Designing a minibinder against a phage-related protein from Desulfovibrio gilichinskyi

The starting design is a helical minibinder of 71 residues: DEESKKNLEEIYKMLIKLANKVKSPEVKKILEDNADQVLKKIKSGKVNEKILSLNSKGLLYALYGIPPEEQ

Its target is a phage-related protein from Desulfovibrio gilichinskyi, or possibly one domain of it: MIIPNPSILLTPLPKHMRLRTKTSCRYGKFTMIKPMSVNQRQLFWVGTSLKDLLGQPVEVRQCVGYALHVVQDGRTPENAKAFKQGGSGVIEISIDHDTDTFRTMYVAKLDKGVYVLQSFQMKSKSGKATPKADIDKIQARYKETLKADKE

Predicted structure:
């Protein structure tokens, strides 16, 4: 017996909403409700990472939420790249929204599940790299994550 | 500690605010259930954890199920 088709929940946003929102992630342009996988890995929020994500624009939250869902399924999101400055296995999700860039750092190569280390907004300045203060925070949270994963 | 408790309180308020904006009863329920999990941690005094686990299968679901600007 086939599960009822969930495609009725995957509808494009109205054109005027897409024109008003300049978001680099296609996932934020669709309302998607998908069944959770039975093998889905647990998700953990380090420090203030959940609060910080919840404070971001809805389009960014949607993109990050979908990307993390993909990570929970054991896959790599299309807008993810290694962030070696944060530690071995730290991955960055980067979302451009209007004139700002939003980044979310996570680790998935651990035993207990996926750990979200930090979520933050970078202003659209000429800055090229993650500020040192954010790197230090990511590194500290990564070390806490390694410790917590072994307990 | 007091900063960890404040973090959980802010998360609770944010989840309730999001739940009040959504039109879908299903998404609203998911957001409210996650807010209740946070509230239970606050009430039980389990506020000093540096790593928050909600383990709700629906939290990410609710995050990407909220359409922009139609609300």
């Amino acid at each position: 017996m086939i599960i009822p088709n969930p495609s009725i929940l995957l509808t494009p946003l109205p054109k005027h909403m897409r024109l008003r929102t300049k978001t680099s992630c296609r996932y934020g342009k669709f309302t998607m409700i998908k069944p959770m996988s039975v093998n889905q890995r647990q998700l953990f929020w380090v420090g203030t990472s959940l609060k910080d994500l919840l404070g971001q624009p809805v389009e960014v939250r949607q993109c990050v939420g979908y990307a993390l869902h993909v990570v929970q399924d054991g896959r790599t999101p299309e807008n993810a790249k290694a962030f070696k400055q944060g530690g071995s296995g730290v991955i960055e999700i980067s979302i451009d929204h209007d004139t700002d860039t939003f980044r979310t750092m996570y680790v998935a190569k651990l035993d207990k599940g996926v750990y979200v280390l930090q979520s933050f907004q970078m202003k659209s300045k000429s800055g090229k790299a993650t500020p040192k203060a954010d790197i230090d925070k990511i590194q500290a949270r990564y070390k806490e994550t390694l410790k917590a994963d072994k307990e | 500690d007091e900063e960890s408790k404040k973090n959980l309180e802010e998360i609770y308020k944010m989840l309730i605010k999001l739940a009040n904006k959504v039109k879908s009863p299903e998404v609203k329920k998911i957001l409210e259930d996650n807010a209740d999990q946070v509230l239970k941690k606050i009430k039980s005094g389990k506020v000093n954890e540096k790593i928050l686990s909600l383990n709700s299968k629906g939290l990410l679901y609710a995050l990407y199920g909220i359409p922009p600007e139609e609300q």

Every structure and binding effect here is computed, with nothing measured.

The binder's first helix lays I11, M14 and L15 against the target helix bearing L50, K51 and L54. A binder loop runs beside a target strand, with K50 and L52 hydrogen bonding, backbone to backbone, to target G47 and W45. The third helix brings L59, L60, Y61 and Y64 to the surface. Each step mutates the parent, the best binder so far, and is compared with it.

1. Q: Relative to the parent, is the variant with I to W at position 51 predicted to bind tighter or looser? A: Much looser. In the binder's loop, I51 rests against target F44, V46 and Y115. Tryptophan keeps these neighbors and also reaches target A148. Lost contact therefore cannot explain the result; the large, rigid ring may fit less comfortably than a compact branched chain.

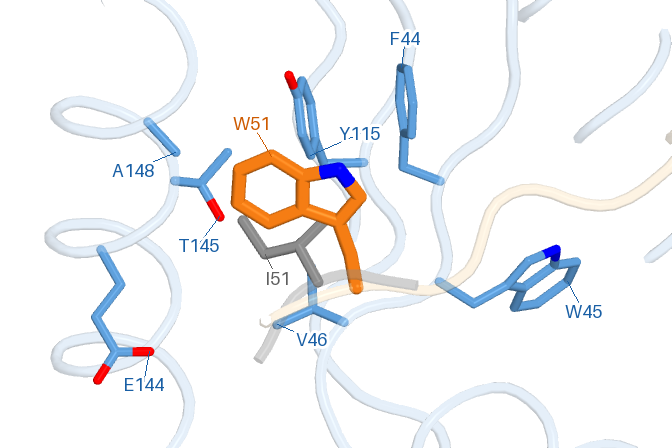
I to W at position 51 near target F44, V46, Y115 and A148, with the old side chain gray, the new one orange and target residues blue. Throughout, dashed lines are the polar contacts of just the one model drawn; a bond that most other predictions lack is treated as absent in the text.

2. Q: Could you tell me whether L to K at position 52, with E to A at position 70, loses or gains predicted affinity? A: It loses a great deal. K52 keeps the loop's backbone bond to target W45 and adds a hydrogen bond to the backbone of target G47. Position 70 has no lasting contact either way. The binder shifts, separating its N7 from target T48 and its I66 from target V58. A charge beside the nonpolar W45 may be costly, but the mutations are not tested separately.

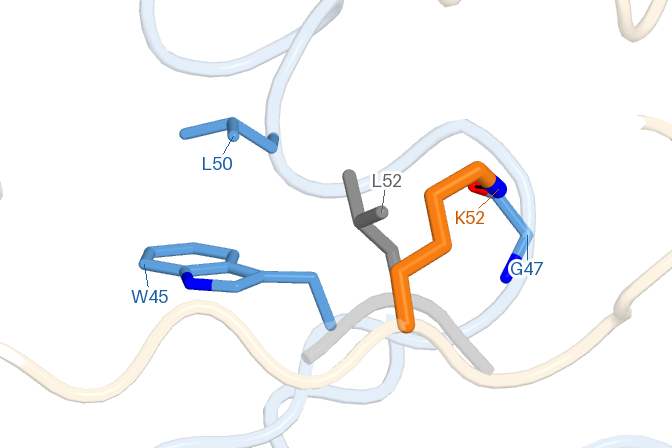
L to K at position 52, with target W45, G47 and L50.

3. Q: Does I to A at position 11 raise predicted binding? A: It doesn't; it lowers it. From the first helix, I11 touches target L50 and K51, whereas alanine reaches only L50. The binder moves, and its I66 lets go of target V58 and Q62. A methyl group is probably too small to hold the helices snugly together.

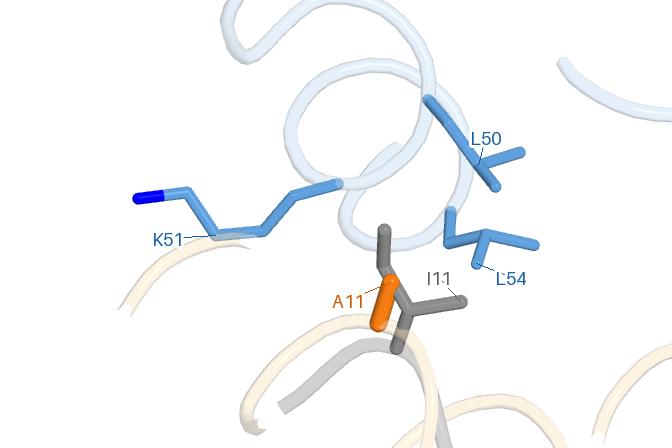
I to A at position 11, with target L50, K51 and L54.

4. Q: Is L to T at position 59, together with L to P at position 60, a predicted upgrade or downgrade? A: An upgrade, and this variant becomes the parent. Both sit in the third helix. L59 touches target L50, while threonine finds no regular partner. L60 lies against target L43, W45, L68, H69 and Q72, while proline only grazes L43 as the binder repositions. These thinner contacts do not explain the gain, and this step alone cannot assign it to either mutation.

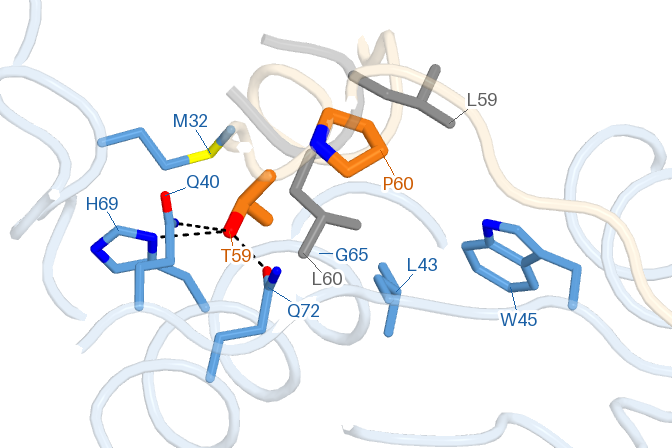
L to T at position 59 and L to P at position 60, with target L43, W45, H69 and Q72.

5. Q: Is the variant with N to Q at position 34 modelled as a tighter or a looser binder? A: Neither; predicted affinity roughly matches the parent's. The mutation lengthens an amide side chain in the second helix. The binder settles differently, but neither residue has a consistent hold on the target.

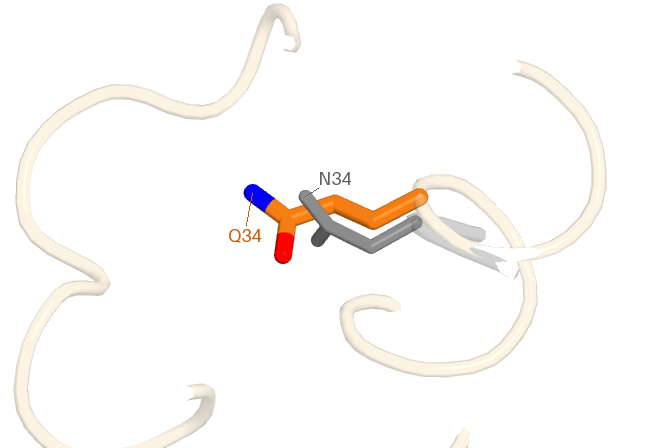
N to Q at position 34, with no target residue near enough to draw.

6. Q: Does L to V at position 52, paired with P to K at position 60, lose or gain computed affinity? A: It loses heavily. V52 preserves the backbone bond to target W45. Where proline brushes target L43, lysine extends to target M36 and hydrogen bonds to H69, and the binder shifts. A long, charged chain may be awkward here despite that bond, though the valine could share responsibility.

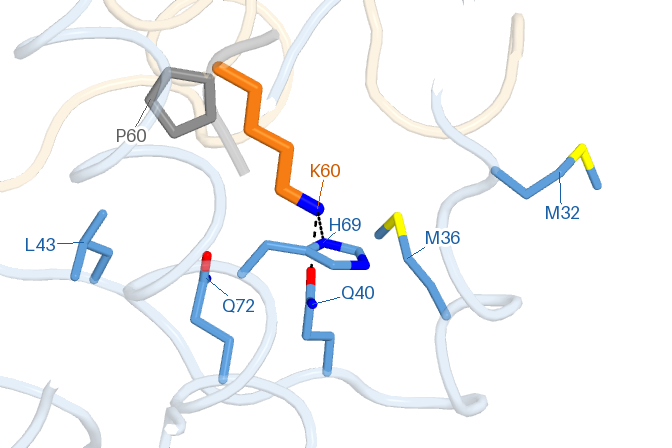
P to K at position 60, with target M36, L43 and H69.

7. Q: Is Y to Q at position 64 expected to raise binding? A: No; it lowers it sharply. In this parent, Y64 of the third helix leans on target L54, and its backbone hydrogen bonds to target R61. Glutamine instead lies against target G65 and Y66, with the binder displaced. A flexible amide is plausibly a poor substitute for tyrosine's broad ring and hydroxyl.

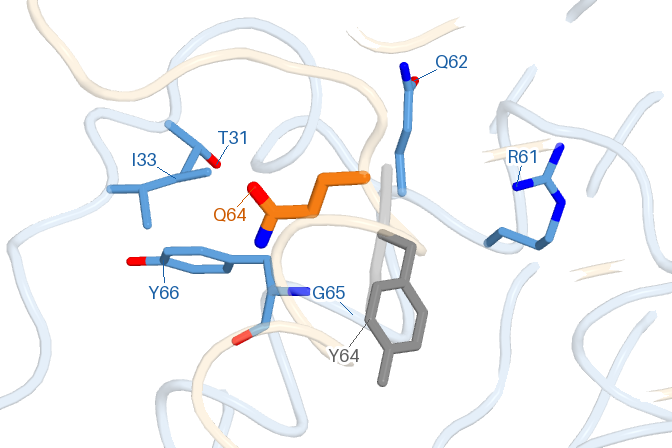
Y to Q at position 64, with the old binder overlaid on the new pose, near target R61, G65 and Y66.

8. Q: For predicted binding, is N to S at position 55 an upgrade or a downgrade? A: Neither; a sideways move. N55, in the loop, only skims target Q42, and the shorter serine loses even that. So marginal a contact apparently contributes little.

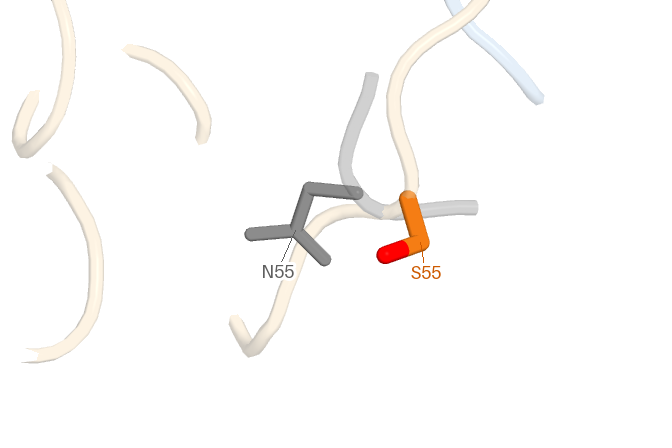
N to S at position 55, with no target residue within drawing range.

9. Q: Does P to Q at position 60 give a tighter or a looser binder in the prediction? A: Looser. Glutamine trades proline's light touch on target L43 for hydrogen bonds to target Q40 and H69, and the binder moves. As with lysine, new polar contacts come without a benefit. They may merely replace bonds to water, while proline's restraint on the backbone is lost.

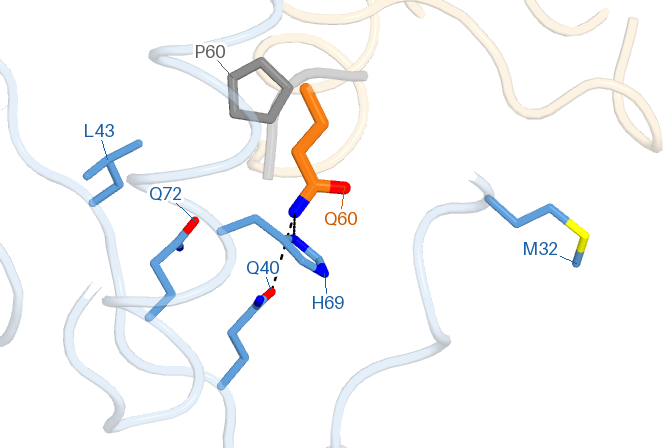
P to Q at position 60, with target Q40, L43 and H69.

10. Q: Can you say whether T to L at position 59 loses or gains predicted affinity? A: It gains affinity and is carried forward. Threonine has no steady partner, but the restored leucine nestles against target W45 and L50, a nonpolar patch that suits it. The binder adjusts, seating its P60 against target L43 and G65. This parent differs from the start only by proline, which points to that mutation as the benefit in step 4.

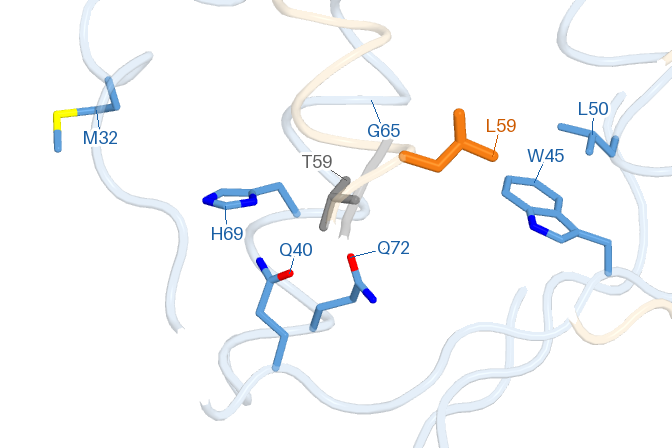
T to L at position 59, with target W45 and L50.

11. Q: Does L to R at position 18 raise computed binding? A: It doesn't; it lowers it greatly. L18, in the first helix, lightly touches target L54 and R61. Arginine puts its positive charge close to that of R61, so repulsion is a likely cause. Binder L15 also parts from target L54, and binder P60 from target L68 and H69.

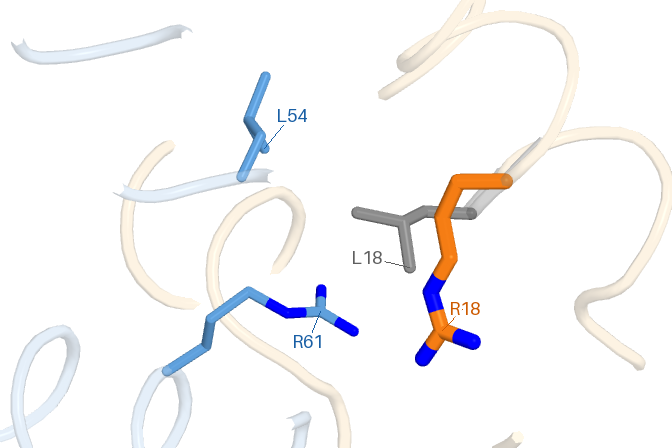
L to R at position 18, with target L54 and R61.

12. Q: Is L to F at position 59, with Y to F at position 64, an upgrade or a downgrade in predicted binding? A: A large downgrade. F59 gives up leucine's hold on target W45 and L50. In this parent Y64 contacts target G28, I33, Q62 and Y66; as the binder shifts, F64 lands instead among target W45, L50, L53, L54, R61 and G65. One ring thus takes over the leucine's patch. Extra bulk at 59, the missing hydroxyl at 64, or both could drive this rearrangement.

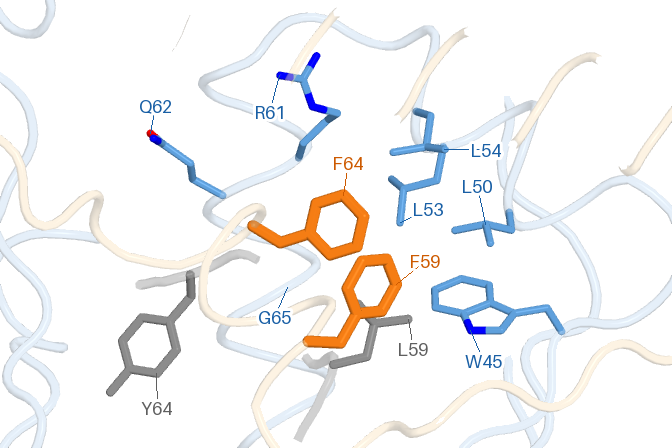
L to F at position 59 and Y to F at position 64, with target W45, L50, L54 and R61.

13. Q: With I to V at position 11 and L to F at position 52, is binding predicted to be tighter or looser? A: Neither; it stays near the parent's. Valine, unlike alanine, still reaches both target L50 and K51. F52 keeps the backbone bond to target W45 and adds packing against W45 and L50. Both nonpolar replacements seem tolerated, although opposing effects could cancel.

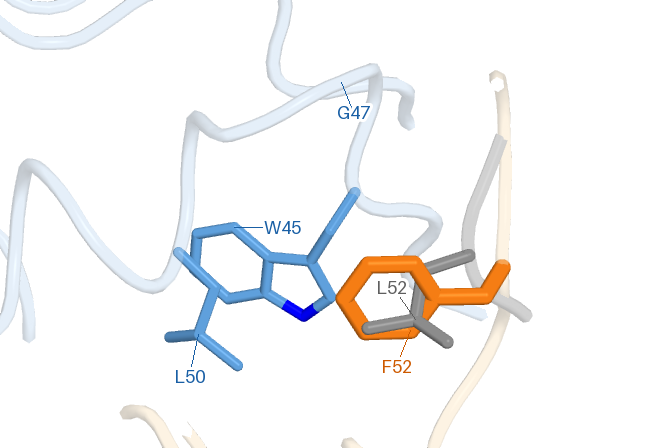
L to F at position 52, with target W45, G47 and L50.

14. Q: Would you expect D to N at position 36 to lose or gain affinity? A: Neither gain nor loss is predicted. This removes a negative charge from the second helix, where neither side chain engages the target. Elsewhere, binder S56 meets target L43 and binder I51 leaves target T145, with little net effect.

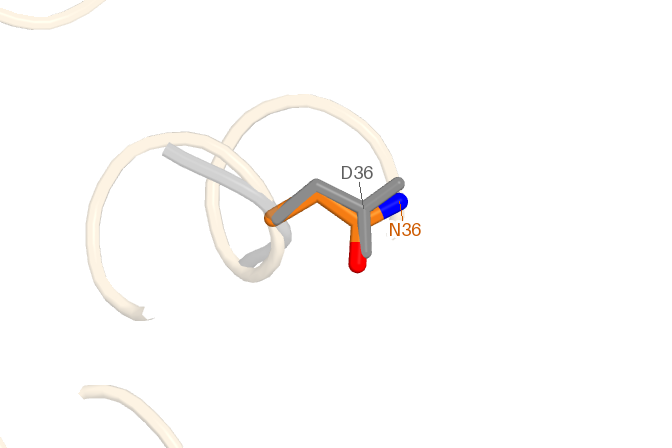
D to N at position 36, with no target residue close enough to show.

15. Q: Does Y to F at position 61 raise predicted binding? A: It doesn't; binding is essentially flat. Y61, in the third helix, lies against target I33 and M36. Phenylalanine keeps I33 and exchanges M36 for P35. Either ring can cover this nonpolar loop surface, so the hydroxyl appears dispensable.

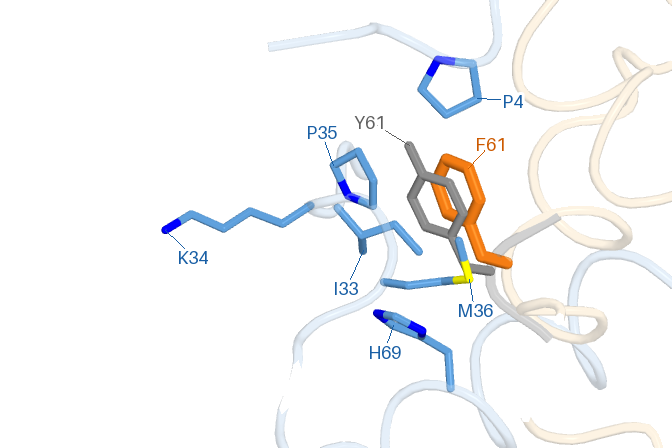
Y to F at position 61, with target I33, P35 and M36.

16. Q: On the present parent, is N to Q at position 34 a predicted upgrade or downgrade? A: An upgrade, and it is kept. Again neither amide contacts the target steadily. In the binder's loop, however, S56 now packs against target L43 and W45 and hydrogen bonds to W45, while S53 leaves target F44. Any effect is presumably indirect. The same mutation is neutral in step 5, with T59 present, so its benefit may depend on the background.

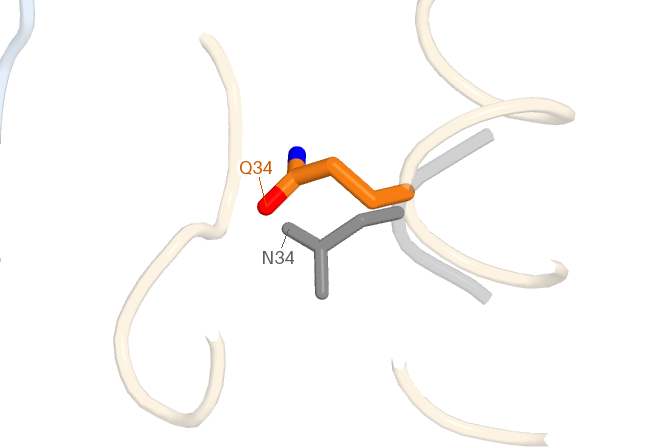
N to Q at position 34, with no target residue nearby to draw.

17. Q: Is the variant with L to E at position 63 computed to bind tighter or looser? A: Far looser. L63, in the third helix, makes glancing contact with target L53, L54, R61, Q62 and G65. Glutamate holds none of them and forms no salt bridge with R61. The binder shifts, and its S56 loses target W45. Even a lightly touching leucine may shelter a nonpolar surface where a charge is unwelcome.

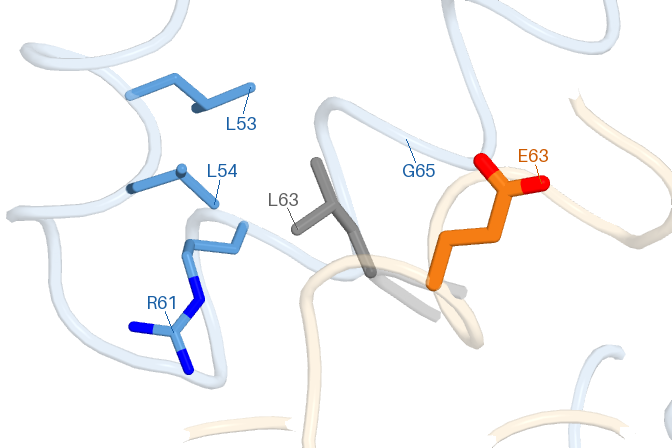
L to E at position 63, with target L53, L54, R61 and G65.

18. Q: Does I to Q at position 11, combined with S to L at position 56, lose or gain predicted affinity? A: It loses a great deal. In the parent, I11 rests on target L50 and K51, and S56 fits against target L43 and W45, hydrogen bonding to the latter. The variant cannot be placed reliably, so its contacts are unknown. Glutamine adds polarity at a nonpolar contact, and leucine adds bulk while removing a hydroxyl; either could be responsible.

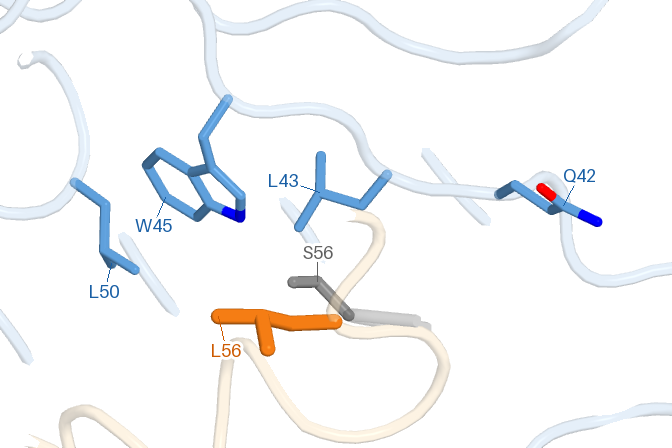
S to L at position 56, with target Q42, L43, W45 and L50.

The best design overall comes from step 16: DEESKKNLEEIYKMLIKLANKVKSPEVKKILEDQADQVLKKIKSGKVNEKILSLNSKGLPYALYGIPPEEQ

It differs from the start by N to Q at position 34 and L to P at position 60. It is predicted to bind far better, with a confidently modelled interface.

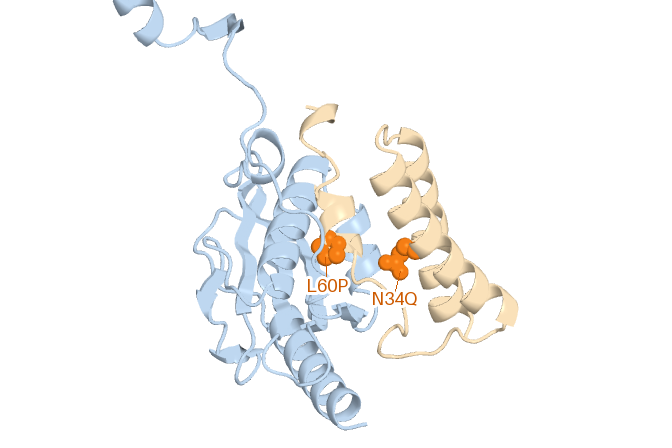
The final complex, with the target pale blue, the binder pale orange and side chains that differ from the start as orange spheres.

What does this target want from a binder? The predictions favor a loop paired through its backbone with target W45 and G47, surrounded by well-fitted nonpolar side chains. On the binder, that means a branched residue larger than alanine at 11, isoleucine at 51, leucine or perhaps phenylalanine at 52, and leucine at 59 against target W45 and L50. They favor proline at 60 over leucine or glutamine, tyrosine at 64, and leucines at 18 and 63 facing target L54. Position 61 accepts tyrosine or phenylalanine. Serine at 56 and glutamine at 34 are worth keeping, though their roles are less certain, while 36 and 55 tolerate the small changes tried.

The predictions argue against tryptophan at 51, a positive charge at 18 beside target R61, a negative charge at 63, and long polar side chains at 60 or 64, even where these bring new contacts.